A binder for this site on PhoB, a phosphate regulon transcriptional regulatory protein from Myxococcota, has two chemical problems to solve. It must satisfy the backbone hydrogen bonds of the target's strands, and it must cover helical surfaces where greasy side chains lie among charged ones. Every structure and binding change described here is computed rather than measured.

The target sequence is: MGHAPELGREEGAASVLRGLGAEVCAIDLWDEPSQLFEDHEDSAVRAIVVEALERPDLAAAALRALRREPRLEHVGALVAVTVAQIQRLDPTNGFDDFLLVPYVPAELYARVRMVEWRRSEFSTEERFKVGQLVIDRAAHEVTVNGAQVVLTAREFSLLSYLCEKRGKVVSRAELLRRVWGVDYDGGERTVDIHVRRLRAKIGAALPLATLRGAGYRLERPSLSEGEAGTEARRLGDGESASEELR

The starting minibinder, 63 residues long, is: MSIVFIYFGDRNAENPEEYKAAYVRDFRRFIRNLRALSDSEDVRRQAEFLEAFVRAFRESDFR

The binder's opening strand pairs with target strands on both sides, while its two helices rest against target L20 and the helix containing A106 through W117. All mutations are in the binder, and each round is judged against the current lead, initially this starting design.

The Y7M/D26S variant's predicted affinity decreases. Binder Y7, just past the strand, packs against target E23 through C25 and hydrogen-bonds to the backbone of target L36. Methionine gives up that bond and the C25 contact. New hydrogen bonds from binder S26 to target Y109 and R113 apparently fail to compensate.

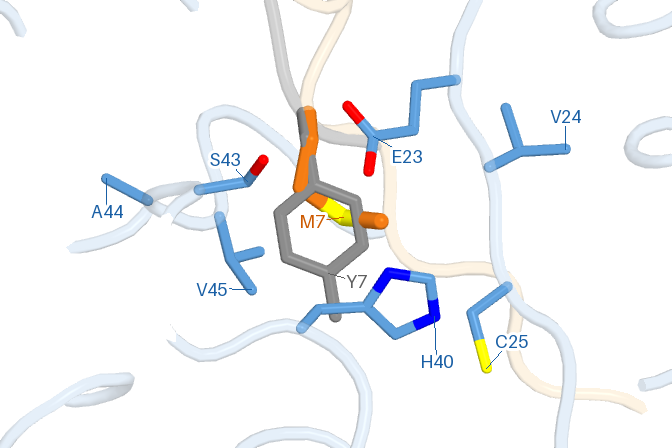
Y7M near target E23, C25 and V45, with the old side chain gray, the new one orange and target residues blue. Each close-up shows one of several predicted models, with close polar atoms joined by dashes; the discussion ignores those that don't recur across predictions.

D10G/F27L likely makes a looser binder. In the first helix, binder F27 lies against target Y109 and R113, but leucine reaches only Y109. The loop glycine, which hardly meets the target, may also cost something through added flexibility.

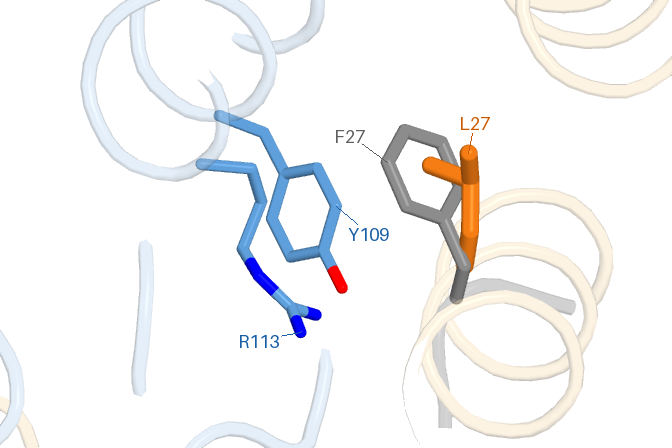
F27L beside target Y109 and R113.

A13V/K20S is predicted to underperform the current lead. Either residue at binder loop position 13 only grazes target F122. In the first helix, binder K20 rests on target W117, and serine is probably too short to cover that ring.

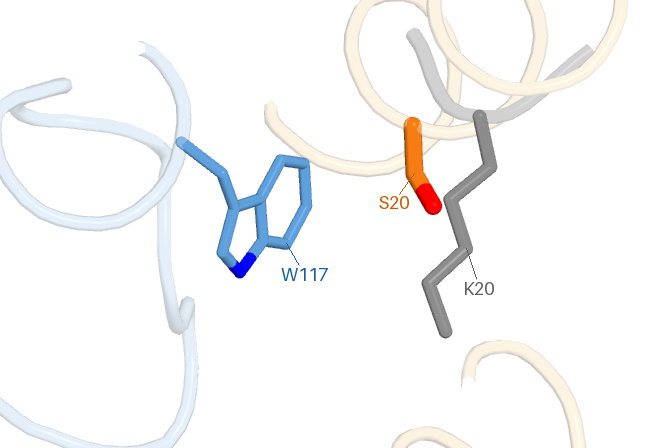
K20S beside target W117.

V4A/F30L is modelled as affinity-reducing. Alanine at binder strand position 4 keeps the backbone bond to target V49 but loses valine's contact with target A14, plausibly leaving a gap. Binder L30 still touches target L20 and Y109, as phenylalanine does.

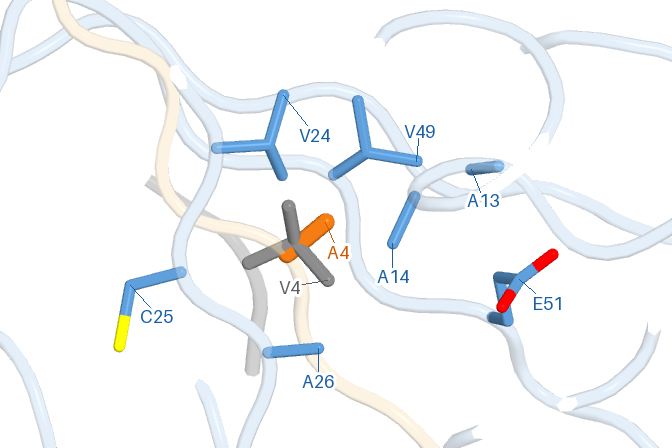
V4A among target A14, V24 and V49.

The R11A/Y23N variant is expected to keep its affinity. Binder loop position 11 has little contact either way. In the first helix, asparagine loses tyrosine's packing on target R113, E116 and W117 but still hydrogen-bonds to R113. That packing may be dispensable, or the mutations may offset each other.

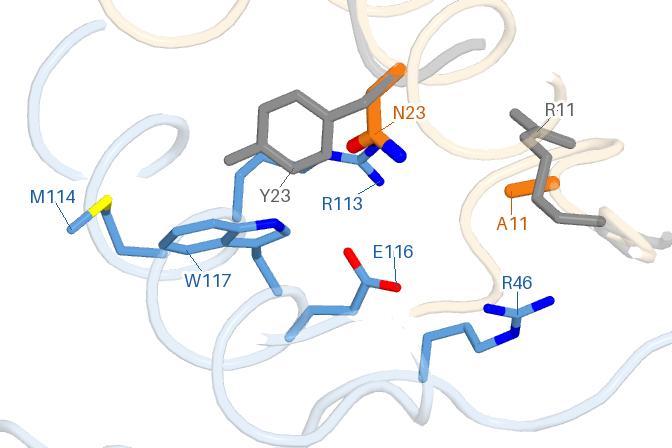
Y23N and R11A with target R46, R113, E116 and W117.

Under M1L/N15T, the modelled interaction is favoured, and this variant becomes the current lead. Binder M1 has a backbone bond to target L29 and several hydrophobic neighbours, whereas leucine packs only on target L58. Binder position 15 stays peripheral. Although binder R11 gains a bond to the backbone of target S43, the contacts do not readily explain the improvement.

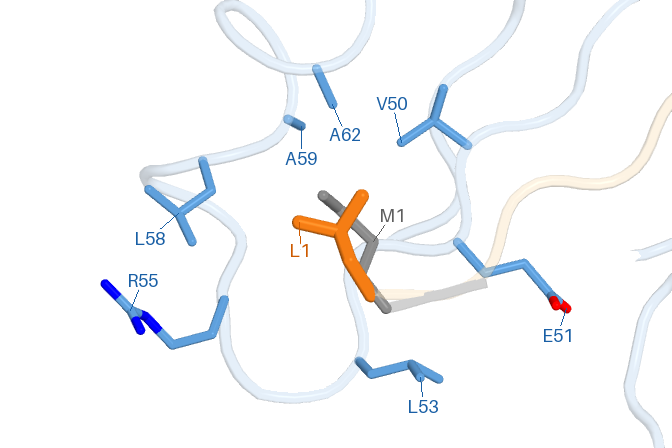
M1L near target V50, L58 and A59.

The computed affinity of Y7F/F27W decreases. Without its hydroxyl, binder residue 7 packs on target L36 instead of hydrogen-bonding to it, and loses target V24 and C25. Binder W27 adds target A110 to its neighbours, so extra contact alone is no guarantee of a better fit.

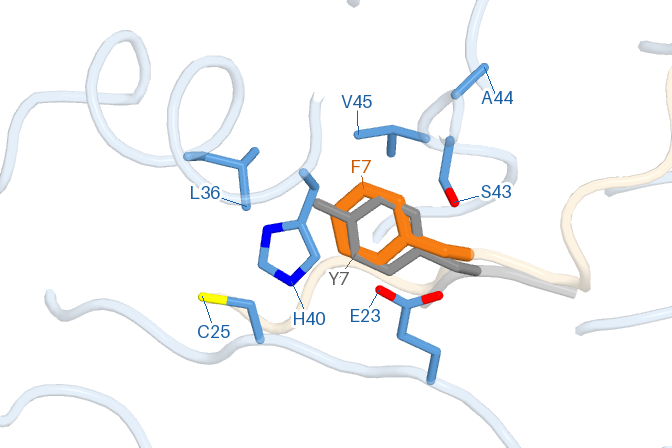
Y7F near target E23, L36 and V45.

V4N/F49V likely loosens binding. Binder N4 adds hydrogen bonds to target V49 and E51 but leaves A14, and burying an amide may cost more than those bonds repay. In the second helix, valine loses the light touch of binder F49 on target A106 and A110.

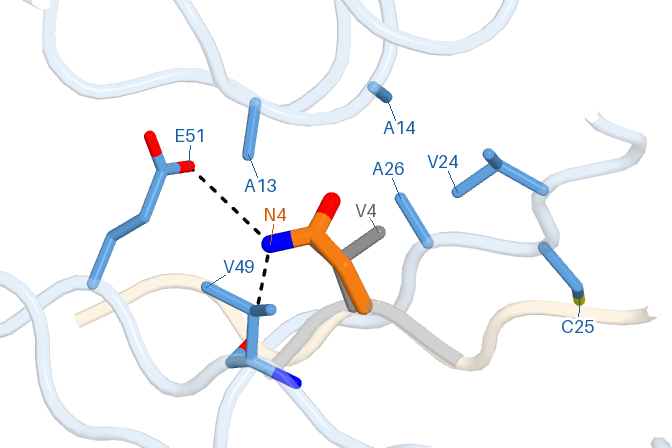
V4N among target A14, V49 and E51.

F5L/F27N falls short of the current lead in predicted binding. Binder F5 projects from the strand into a hydrophobic patch, where leucine loses target L36 and L66 while gaining L72. Binder N27 hydrogen-bonds to target Y109 but loses R113. Both mutations remove a broad ring, and either could be responsible.

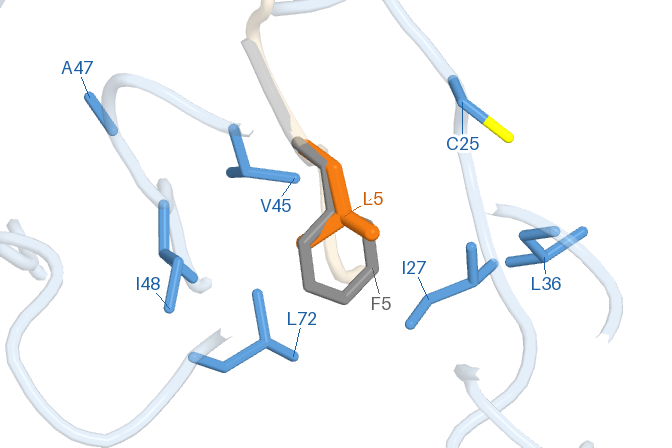
F5L among target I27, L36, I48 and L72.

Q46A/R63H is modelled as strongly affinity-reducing. Binder Q46, in the second helix, packs on target V104 and A106 and hydrogen-bonds to the A106 backbone. Alanine can barely reach, which probably removes an anchor. New contacts between the binder's terminal H63 and target S123 do not rescue the pair.

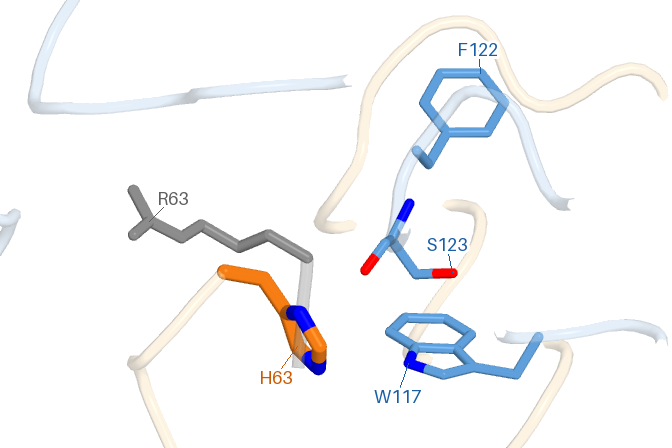
R63H near target W117, F122 and S123, with the old binder laid onto the new pose.

The A13M/F57Y variant is predicted to lose much of its affinity. It yields no reliable bound structure, so its contacts cannot be read. In the current lead, binder A13 is peripheral and F57, in the second helix, packs on target W117. A poorly accommodated hydroxyl there is only a guess.

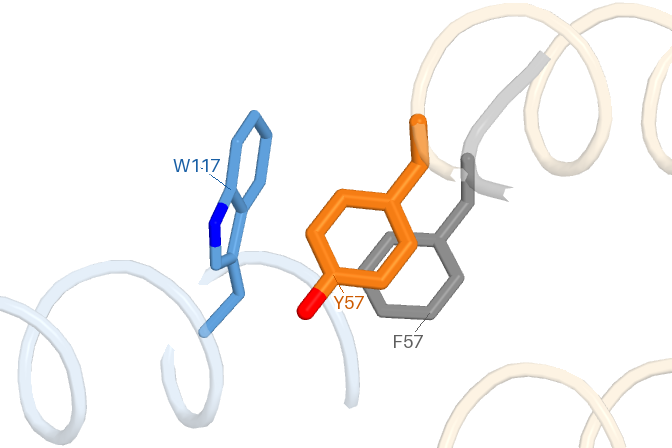
F57Y with target W117.

Under S2T/R11A, the predicted interaction is strongly favoured, and both mutations enter the current lead. Binder T2 keeps its backbone bond and packing with target E51 but drops serine's side-chain bond. Threonine's branched shape suits strands and may steady this one. Binder A11 trades contacts with target E41 through A44 for packing on R46, while binder L1 gains the backbone bond to target L29. R11A also appears in the earlier neutral pair, but neither mutation is tested alone.

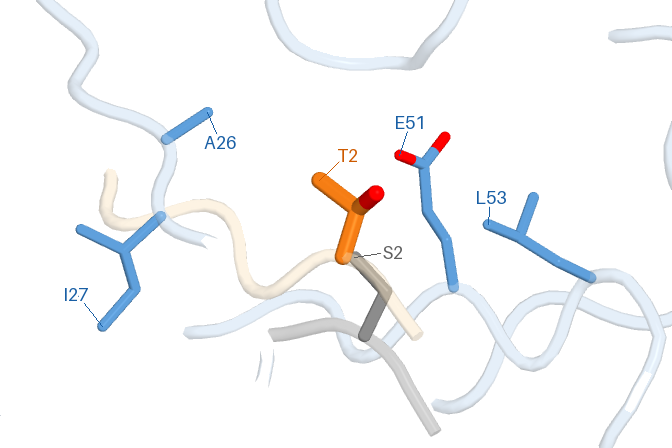
S2T near target A26, I27 and E51.

The L1M/F5L variant's computed affinity drops sharply. Methionine keeps leucine's contacts at the binder's tip and adds target V50. Binder L5, however, loses target I27, L66 and L72. This second setback involving F5L suggests that leucine underfills the patch.

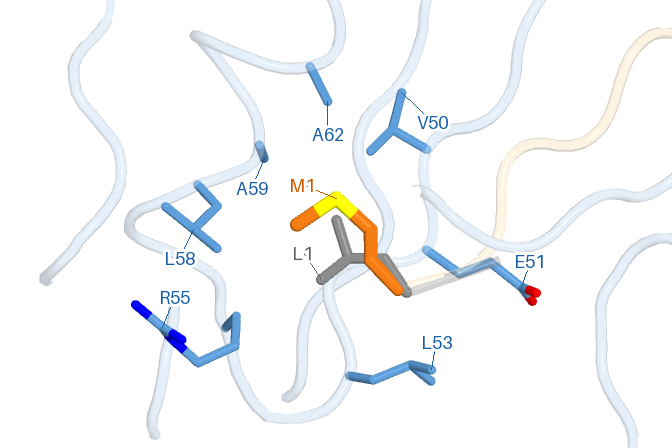
L1M near target V50, R55 and L58.

L1M/F57M likely makes a much looser binder. Binder M1 gains target V50 but loses A52 and R55. Binder M57 still touches target W117, though a flexible chain may replace ring-to-ring packing poorly. With L1M in both variants, blame remains uncertain.

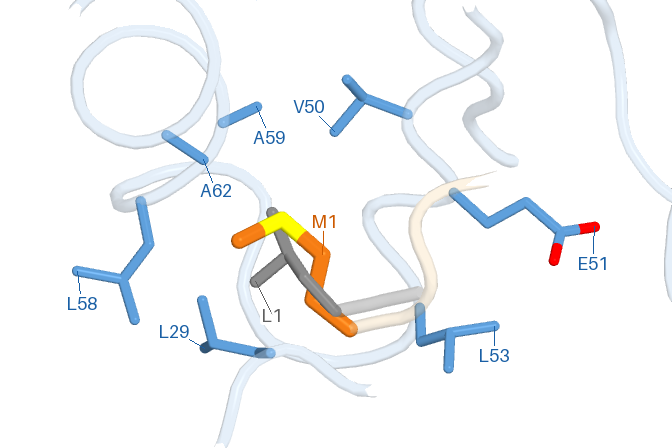
L1M near target L29, V50 and L58.

V4I/F27P is predicted to underperform the current lead by a wide margin, and no dependable complex emerges. Isoleucine might crowd the space binder V4 occupies beside target A14. Proline removes the ring facing target Y109 and R113 and, lacking a backbone NH, probably disrupts the binder's first helix.

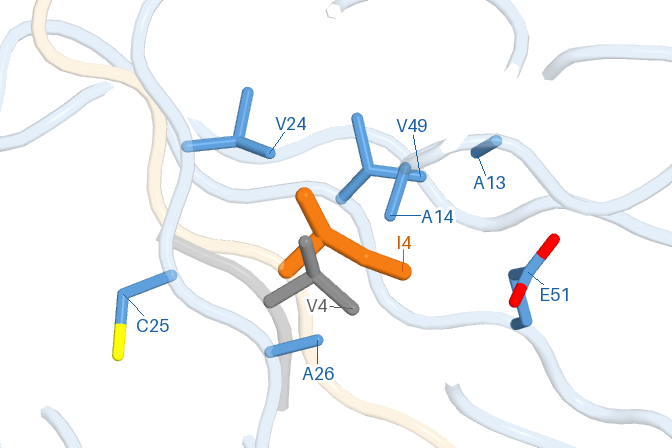
V4I with target A14, V24 and V49.

F49L/R58L comes out as strongly affinity-reducing in the prediction. Binder F49 now packs on target A110, a contact leucine cannot hold. Binder position 58, also in the second helix, makes no lasting contact either way. These changes seem small for such a loss, so the binder's own fold may be affected.

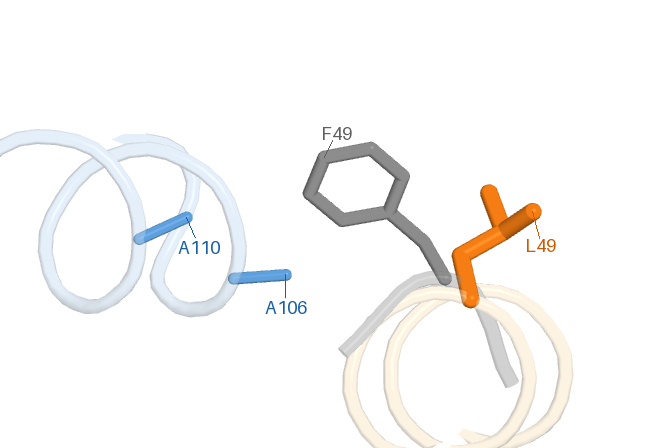
F49L beside target A106 and A110.

The L1M/D10T variant gains predicted affinity and becomes the current lead. Binder M1 again adds target V50. Binder loop residue D10 forms salt bridges with target R46 and R113 but sits close to the negative E116. Neutral threonine hydrogen-bonds to both R46 and E116, plausibly relieving repulsion. This result also shifts suspicion for the earlier L1M losses toward F5L and F57M.

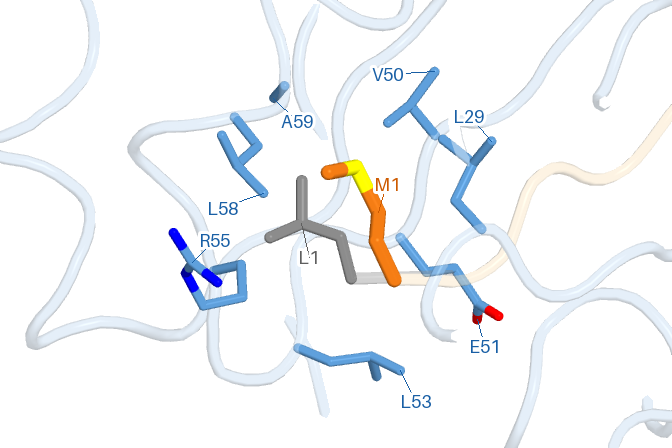
L1M near target L29, V50 and A59.

That variant is the best overall, with a confidently modelled interface and far better predicted binding than the start. It carries S2T/D10T/R11A/N15T, with position 1 back to methionine.

The final sequence is: MTIVFIYFGTANAETPEEYKAAYVRDFRRFIRNLRALSDSEDVRRQAEFLEAFVRAFRESDFR

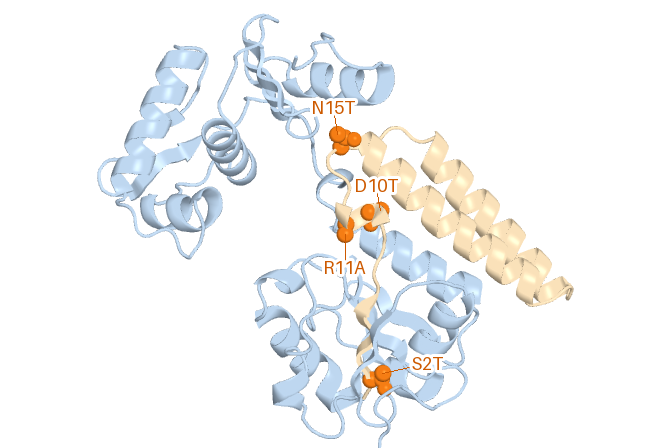
The final complex, with the target pale blue, the binder pale orange and side chains that differ from the start as orange spheres.

For this target, the predictions favour a binder strand whose backbone pairs with target E23 through L29 on one side and R46 through E51 on the other. Along it, they favour methionine or leucine at position 1, threonine at 2, a compact valine at 4, phenylalanine at 5, a hydrophobic I6 and tyrosine at 7. In the following loop, a neutral hydrogen-bonding residue at 10 and a small one at 11 suit the mixed charges around target R46 and E116.

On the binder's helices, the predictions favour F27 and F30 against target Y109, F49 against target A110, F57 against target W117, and Q46 reaching the backbone of target A106. They argue against replacing these phenylalanines or F5, shortening Q46 or K20, putting proline in a helix, or trading hydrophobic packing for buried polar groups. Because the mutations come in pairs, each preference remains an inference.